# Substitutions in a minibinder against a bacterial DUF2442 domain-containing protein

The starting design was a 69-residue minibinder that laid two helices against a bacterial DUF2442 domain-containing protein. All structures and binding outcomes described here were computed, and none has been confirmed by experiment.

Target sequence: MITLKTPDERIKTVVFEDQSLVVGLMDGRRISTPLAWYPSLASATSAQLDEWEIIGAGDALHWARFDEDLSVSAMLRGFSSAAPSSPEADTY

Starting design: SLEDDFEFLERMRPIQKAISDFLYDLVERMAERGEDPEVVRRFYRIANRFLFYFLRILDEFERRLRAAQ

Co-folded model of the target and the binder:
């Protein structure tokens, strides 16, 4: 039997593990994304990474130092801010 | 009234989320059609910047309402 869960994709926790950003949602799911997807974060020190702020009533993270914004929706869709590395690798 | 303004804010947050979904869907559609990767990336950056400023406006509106309570 399948039951319906009511998603709650607001951010609850933020941790950094194994060169990844791990975001825990209010509904218990977690999203782990490589920091390399966000070059400003990938080159940041641990202290600078910890400067995140939850904005939009839980919908996104903001780093003022990098002017970097990261929505839960973009994370779930797999969007990266990294520049294309080559035409072959980024062919659509 | 403050109550009306909080209700207005509660209505606007789902609208921002719907616009976010629409714009991200457009990014995905452009990529699926085989658009130039650099064009898709530029469109994503523009869309994301707009969505973030929209969020900032809503957050500022909420701060002002709570300060007025």
């Amino acid at each position: 039997m399948i039951t319906l869960k009511t998603p709650d994709e607001r951010i609850k926790t933020v941790v950094f593990e194994d060169q990844s950003l791990v975001v825990g949602l209010m509904d218990g799911r977690r999203i782990s994304t490589p920091l390399a997807w966000y070059p400003s974060l990938a080159s940041a020190t641990s202290a600078q990474l910890d400067e995140w702020e939850i904005i939009g009533a839980g919908d996104a993270l903001h780093w003022a130092r990098f002017d970097e914004d990261l929505s839960v929706s973009a994370m779930l869709r797999g969007f990266s801010s990294a520049a294309p590395s080559s035409p072959e690798a980024d062919t659509y | 009234s403050l109550e009306d303004d909080f209700e207005f804010l509660e209505r606007m947050r789902p609208i921002q989320k719907a616009i976010s979904d629409f714009l991200y869907d457009l990014v995905e559609r452009m990529a699926e059609r085989g658009e130039d990767p650099e064009v898709v990336r530029r469109f994503y950056r523009i869309a994301n910047r707009f969505l973030f400023y929209f969020l900032r406006i809503l957050d500022e509106f909420e701060r002002r309402l709570r300060a007025a309570q």

On binder helix 1, Y24 hydrogen-bonded to target S71 and rested against target S73, A74, R77 and F79. Binder D21, D25 and E28 formed salt bridges with target R77, binder K17 paired with target D59, and binder R13 lay against target A57. Binder V27 and E28, joined by Y44 from helix 2, also contacted target F79.

On helix 2, binder F52 covered target I55, H62 and D69, and binder L55 met target I55 and G56. Binder R56 paired with target D67. The target backbone made hydrogen bonds at S81 and A82 with binder R41, and at G56 with binder D59. At the periphery, binder A31 and P37 touched target Y92 and D90, respectively.

Each variant was made from the working design, meaning the best binder up to that point.

## 1. Positions 35 and 55

After substitution of E to F at position 35 and L to K at position 55, the predicted interface was far less stable. Binder E35, in a loop, had no persistent target contact, whereas L55 had rested on target I55 and G56. The variant could not be placed reliably. A charge on that nonpolar patch was a likely cause, although the substitutions were not separated.

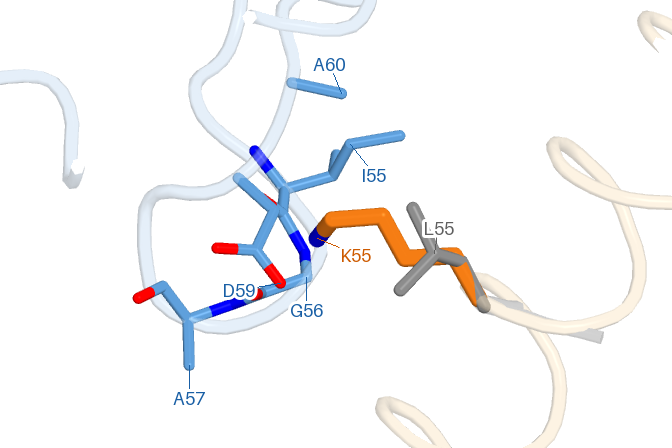
L to K at position 55, with the variant overlaid on the earlier pose, the old side chain in gray, the new one in orange and target I55, G56, A57, D59 and A60 in blue. The close-ups each come from a single predicted structure, whose polar contacts are dashed; the text follows the consensus of the predictions, so the two can differ.

## 2. Position 21

The variant with D to W at position 21 was predicted to bind less strongly than the working design. The salt bridge to target R77 gave way to glancing contact with target S73 and R77, suggesting that bulk could not replace charge pairing here. Binder A31 also lost target Y92, and binder R41 lost its hydrogen bond to target A82.

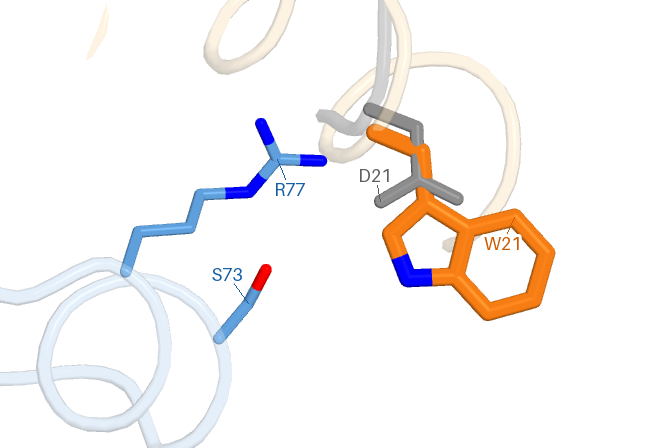
D to W at position 21, beside target S73 and R77.

## 3. Positions 24 and 34

With Y to I at position 24 and G to N at position 34, the modelled grip on the target loosened sharply. No dependable binding arrangement emerged. Binder G34 had made no lasting contact, so the likelier cause lay at position 24, where isoleucine lacks both the hydroxyl for bonding to target S71 and the ring for covering the surface around target A74 and F79.

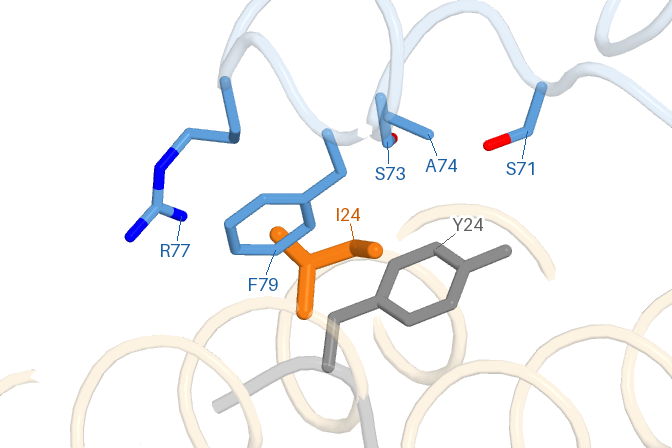
Y to I at position 24, with target S71, S73, A74, R77 and F79.

## 4. Positions 24 and 25

Introducing Y to W at position 24 and D to P at position 25 made the binder a looser predicted partner. Its placement was uncertain, so new contacts could not be assigned. Tryptophan may have fitted poorly between target S71 and F79, while proline removed a charge partner of target R77 and may have distorted helix 1.

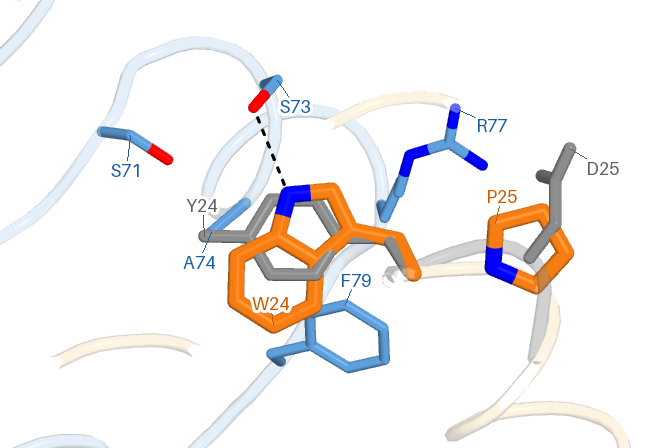
Y to W at position 24 and D to P at position 25, with target S71, R77 and F79.

## 5. Positions 13 and 21

The binder with R to A at position 13 and D to E at position 21 was predicted to underperform the working design. Binder E21 kept the salt bridge to target R77 and added a hydrogen bond to target S73, but binder A13 no longer reached target A57. That loss may have outweighed the gain, or the more flexible glutamate may have carried its own cost.

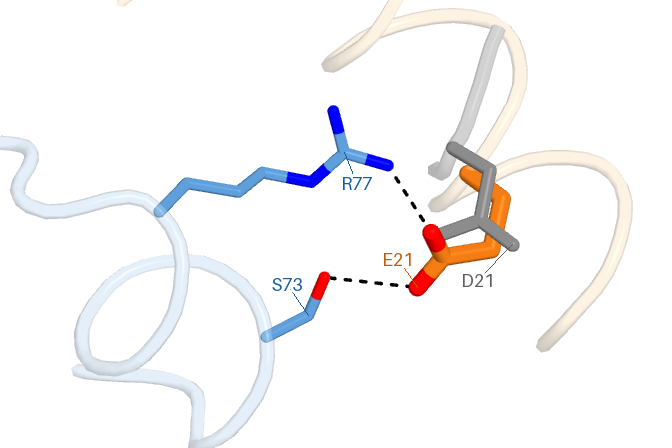
D to E at position 21, beside target S73 and R77.

## 6. Positions 27 and 52

Given V to I at position 27 and F to K at position 52, predicted binding dropped. Binder I27 still met target F79. Binder K52 formed salt bridges with target D67 and D69 but gave up the ring's contacts with target I55 and H62. Elsewhere, binder R56 gained target E53 and binder D59 engaged target G56 and A57 more fully, while contacts with target Y92 and A82 lapsed. The new charge pairs apparently did not compensate for the lost packing.

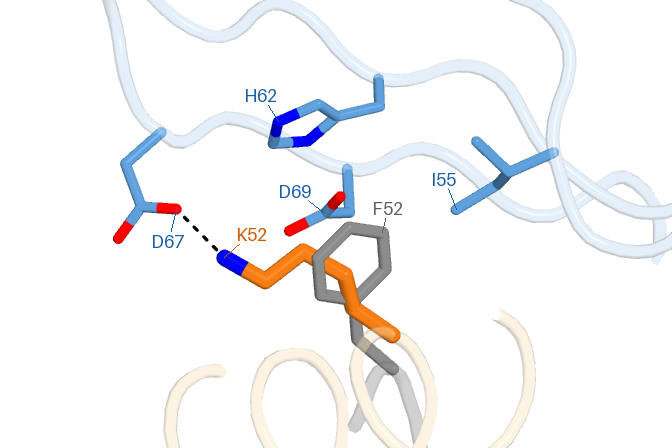
F to K at position 52, with target I55, H62, D67 and D69.

## 7. Position 56

After substitution of R to M at position 56, the modelled interface was about as stable as before, and the working design was retained. Methionine lost the salt bridge to target D67 and found no regular partner. Binder A31 and R41 also lost their contacts with target Y92 and A82, respectively, so these interactions all appeared dispensable.

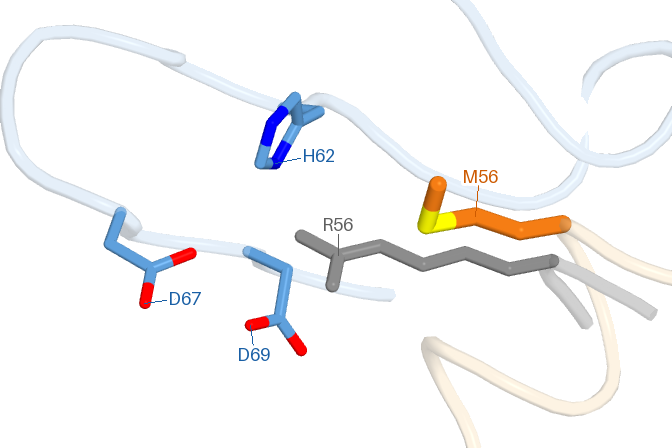
R to M at position 56, near target H62, D67 and D69.

## 8. Positions 55 and 61

The variant with L to A at position 55 and F to Y at position 61 was computed to bind less strongly. Alanine only grazed target G56 and no longer reached target I55, and binder A31 lost target Y92. Neither residue at binder position 61 engaged the target, which pointed to the shortened side chain at position 55 as the probable cause.

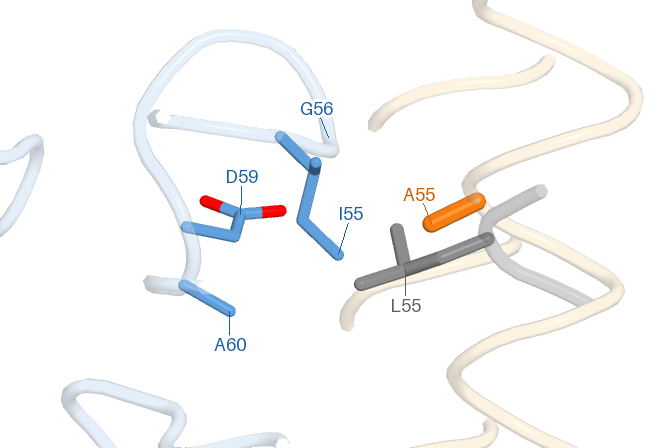
L to A at position 55, with target I55, G56, D59 and A60.

## 9. Positions 52 and 55

With F to I at position 52 and L to N at position 55, the predicted grip loosened greatly. Both original side chains had leaned on target I55, and without them the binder had no well-defined position. A smaller branched residue and a polar amide probably covered this nonpolar patch poorly, though their separate effects were unknown.

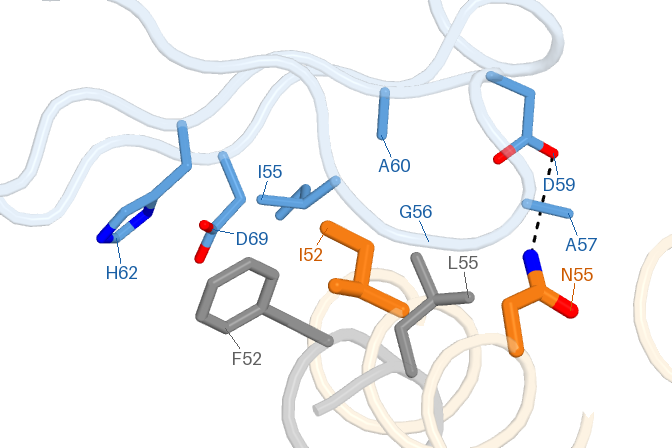
F to I at position 52 and L to N at position 55, with target I55, G56, H62 and D69.

## 10. Positions 41 and 55

Introducing R to S at position 41 and L to S at position 55 gave the target a looser partner in the prediction. The complex was too uncertain for its contacts to be read. Serine was presumably too short to replace either arginine at the backbone of target S81 and A82 or leucine against target I55 and G56.

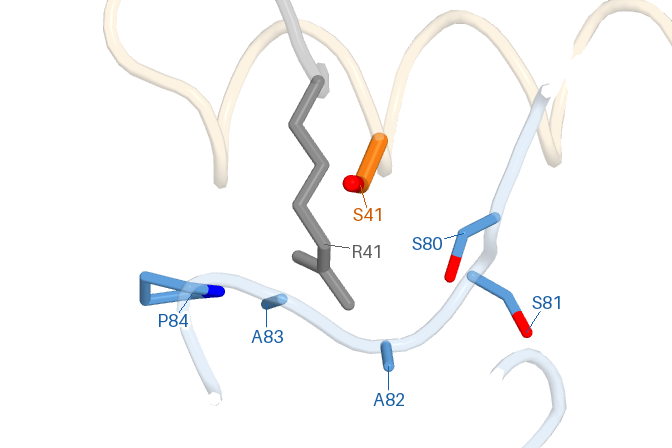
R to S at position 41, beside target S80, S81, A82, A83 and P84.

## 11. Positions 24 and 59

The binder with Y to M at position 24 and D to S at position 59 was predicted to fall far short of the working design. It could not be positioned with confidence. Binder Y24 had bonded to target S71 and binder D59 to the backbone of target G56, so the variant may have weakened an attachment on each helix.

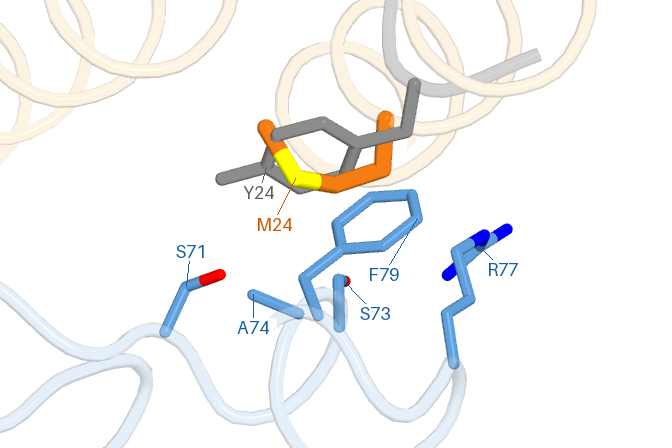
Y to M at position 24, with target S71, S73, A74, R77 and F79.

## 12. Positions 41 and 52

Given R to K at position 41 and F to L at position 52, computed binding fell. Lysine merely brushed target S81, A83 and P84, without arginine's backbone hydrogen bonds. Leucine kept target H62 and D69 but lost target I55. Binder Y24 gained packing against target S71, as did binder R56 against target H62, yet preserving charge and hydrophobicity seemed insufficient without the original shapes.

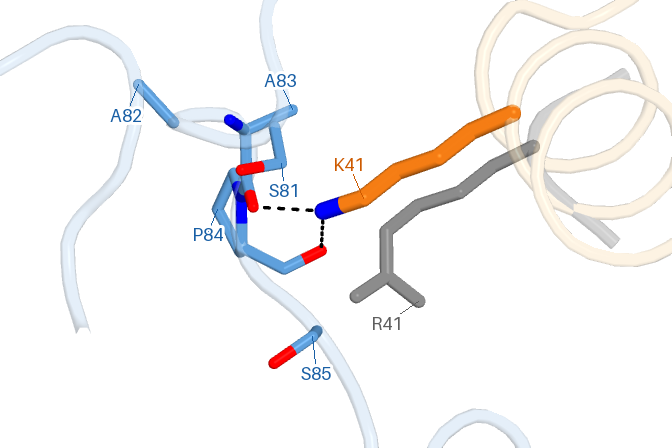
R to K at position 41, beside target S81, A82, A83, P84 and S85.

## 13. Position 14

After substitution of P to A at position 14, the predicted interface was far more stable, and this variant became the working design. Contacts did not explain the gain: neither residue held on to the target, and binder R41 lost its hydrogen bond to target A82. Proline lacks the amide hydrogen needed for helical hydrogen bonding, so alanine plausibly steadied helix 1 between the contact residues R13 and K17.

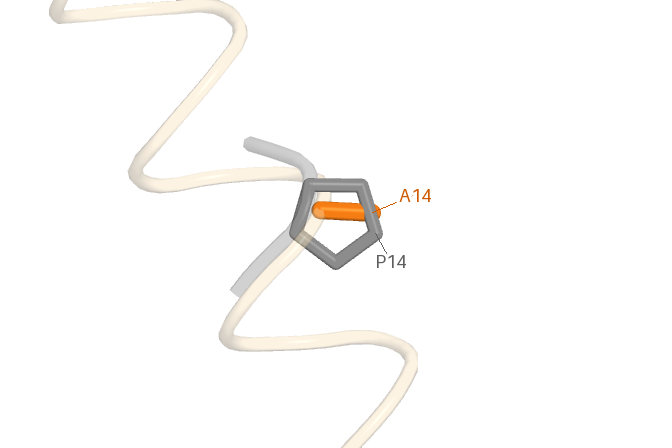
P to A at position 14, with no target residue close enough to be drawn.

## 14. Positions 41 and 44

The variant with R to A at position 41 and Y to I at position 44 was predicted to bind far less strongly than the new working design. In that design, binder R41 formed a salt bridge with target D90 and binder Y44 lay against target F79. Alanine only skimmed target P84, and isoleucine made no sustained contact. Either loss may have loosened this end of helix 2.

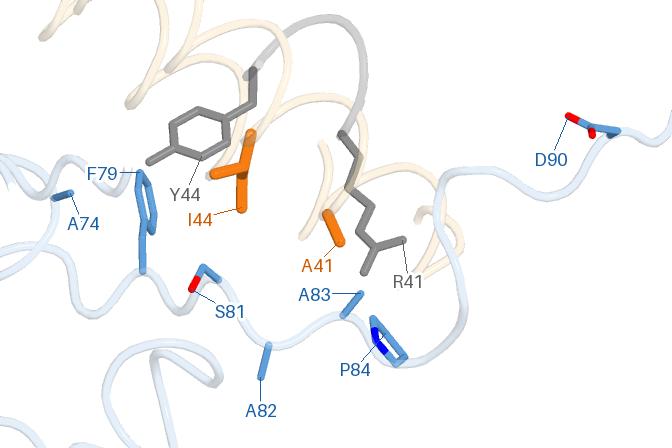
R to A at position 41 and Y to I at position 44, with target F79, P84 and D90.

## 15. Positions 17 and 20

With K to R at position 17 and S to K at position 20, the modelled grip tightened, and both substitutions joined A14 in the working design. Binder R17 preserved the salt bridge to target D59. Whereas serine had scarcely reached target S73, lysine lay against it and formed a hydrogen bond. The longer reach may explain the gain, although arginine could also have contributed.

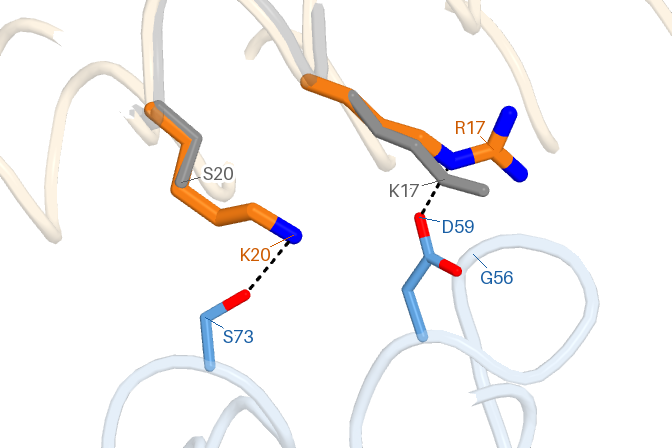
K to R at position 17 and S to K at position 20, with target G56, D59 and S73.

## 16. Position 47

Introducing A to S at position 47 left the binder an essentially unchanged partner by prediction, and the substitution was not carried forward. Neither side chain made lasting contact with the target, consistent with a helix 2 site that tolerated a small polar group.

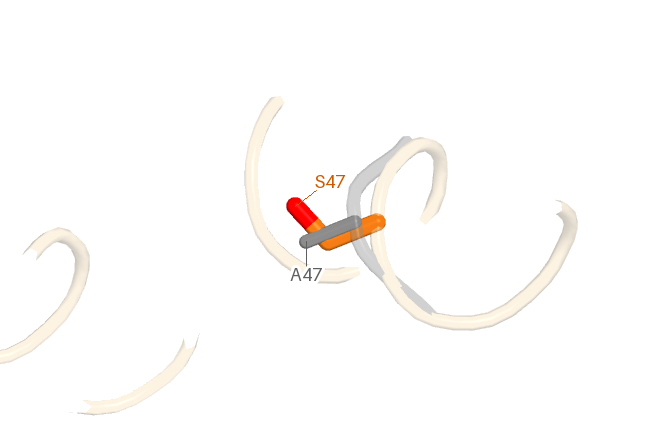
A to S at position 47, with no target residue close enough to be drawn.

## Final design and preferences of the target

The best design combined P to A at position 14, K to R at position 17 and S to K at position 20. Its predicted binding was far better than that of the starting design, and its interface was modelled with confidence.

Final design: SLEDDFEFLERMRAIQRAIKDFLYDLVERMAERGEDPEVVRRFYRIANRFLFYFLRILDEFERRLRAAQ

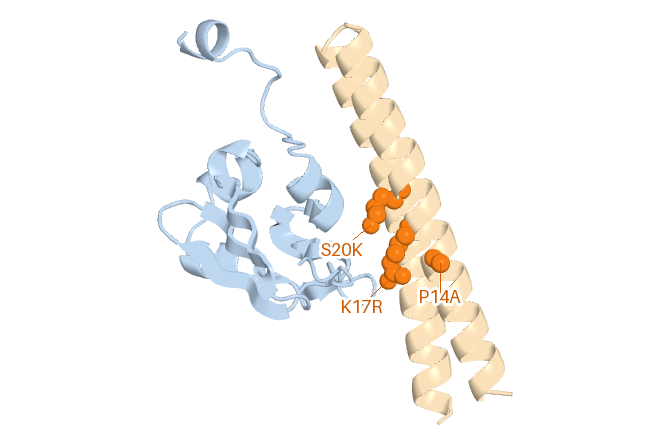
The whole final complex, with the target in pale blue, the binder in pale orange and side chains that differ from the start as orange spheres.

The predictions favored a binder that covered the surfaces around target F79 and I55. The first was served by binder Y24, which also bonded to target S71, together with binder V27 and Y44. The second suited an aromatic ring at binder position 52 and a large aliphatic side chain at position 55. Every variant altering binder position 24, 41, 44, 52 or 55 lost predicted binding, though each carried two substitutions, so the individual roles remain inferred.

Around these patches, the predictions favored acidic binder residues facing target R77, particularly D21, a basic residue at position 17 facing target D59, and a long hydrogen-bond donor at position 20 reaching target S73. Binder R13, R41 and D59 were retained against the target's loops, whereas binder R56 appeared replaceable.

The largest predicted gain came from removing a helical proline that had no persistent target contact. The predictions thus favored keeping helix 1 free of proline, and argued against bulk in place of charge at binder position 21, replacing the tyrosine at position 24, and smaller, polar or charged side chains at positions 52 and 55.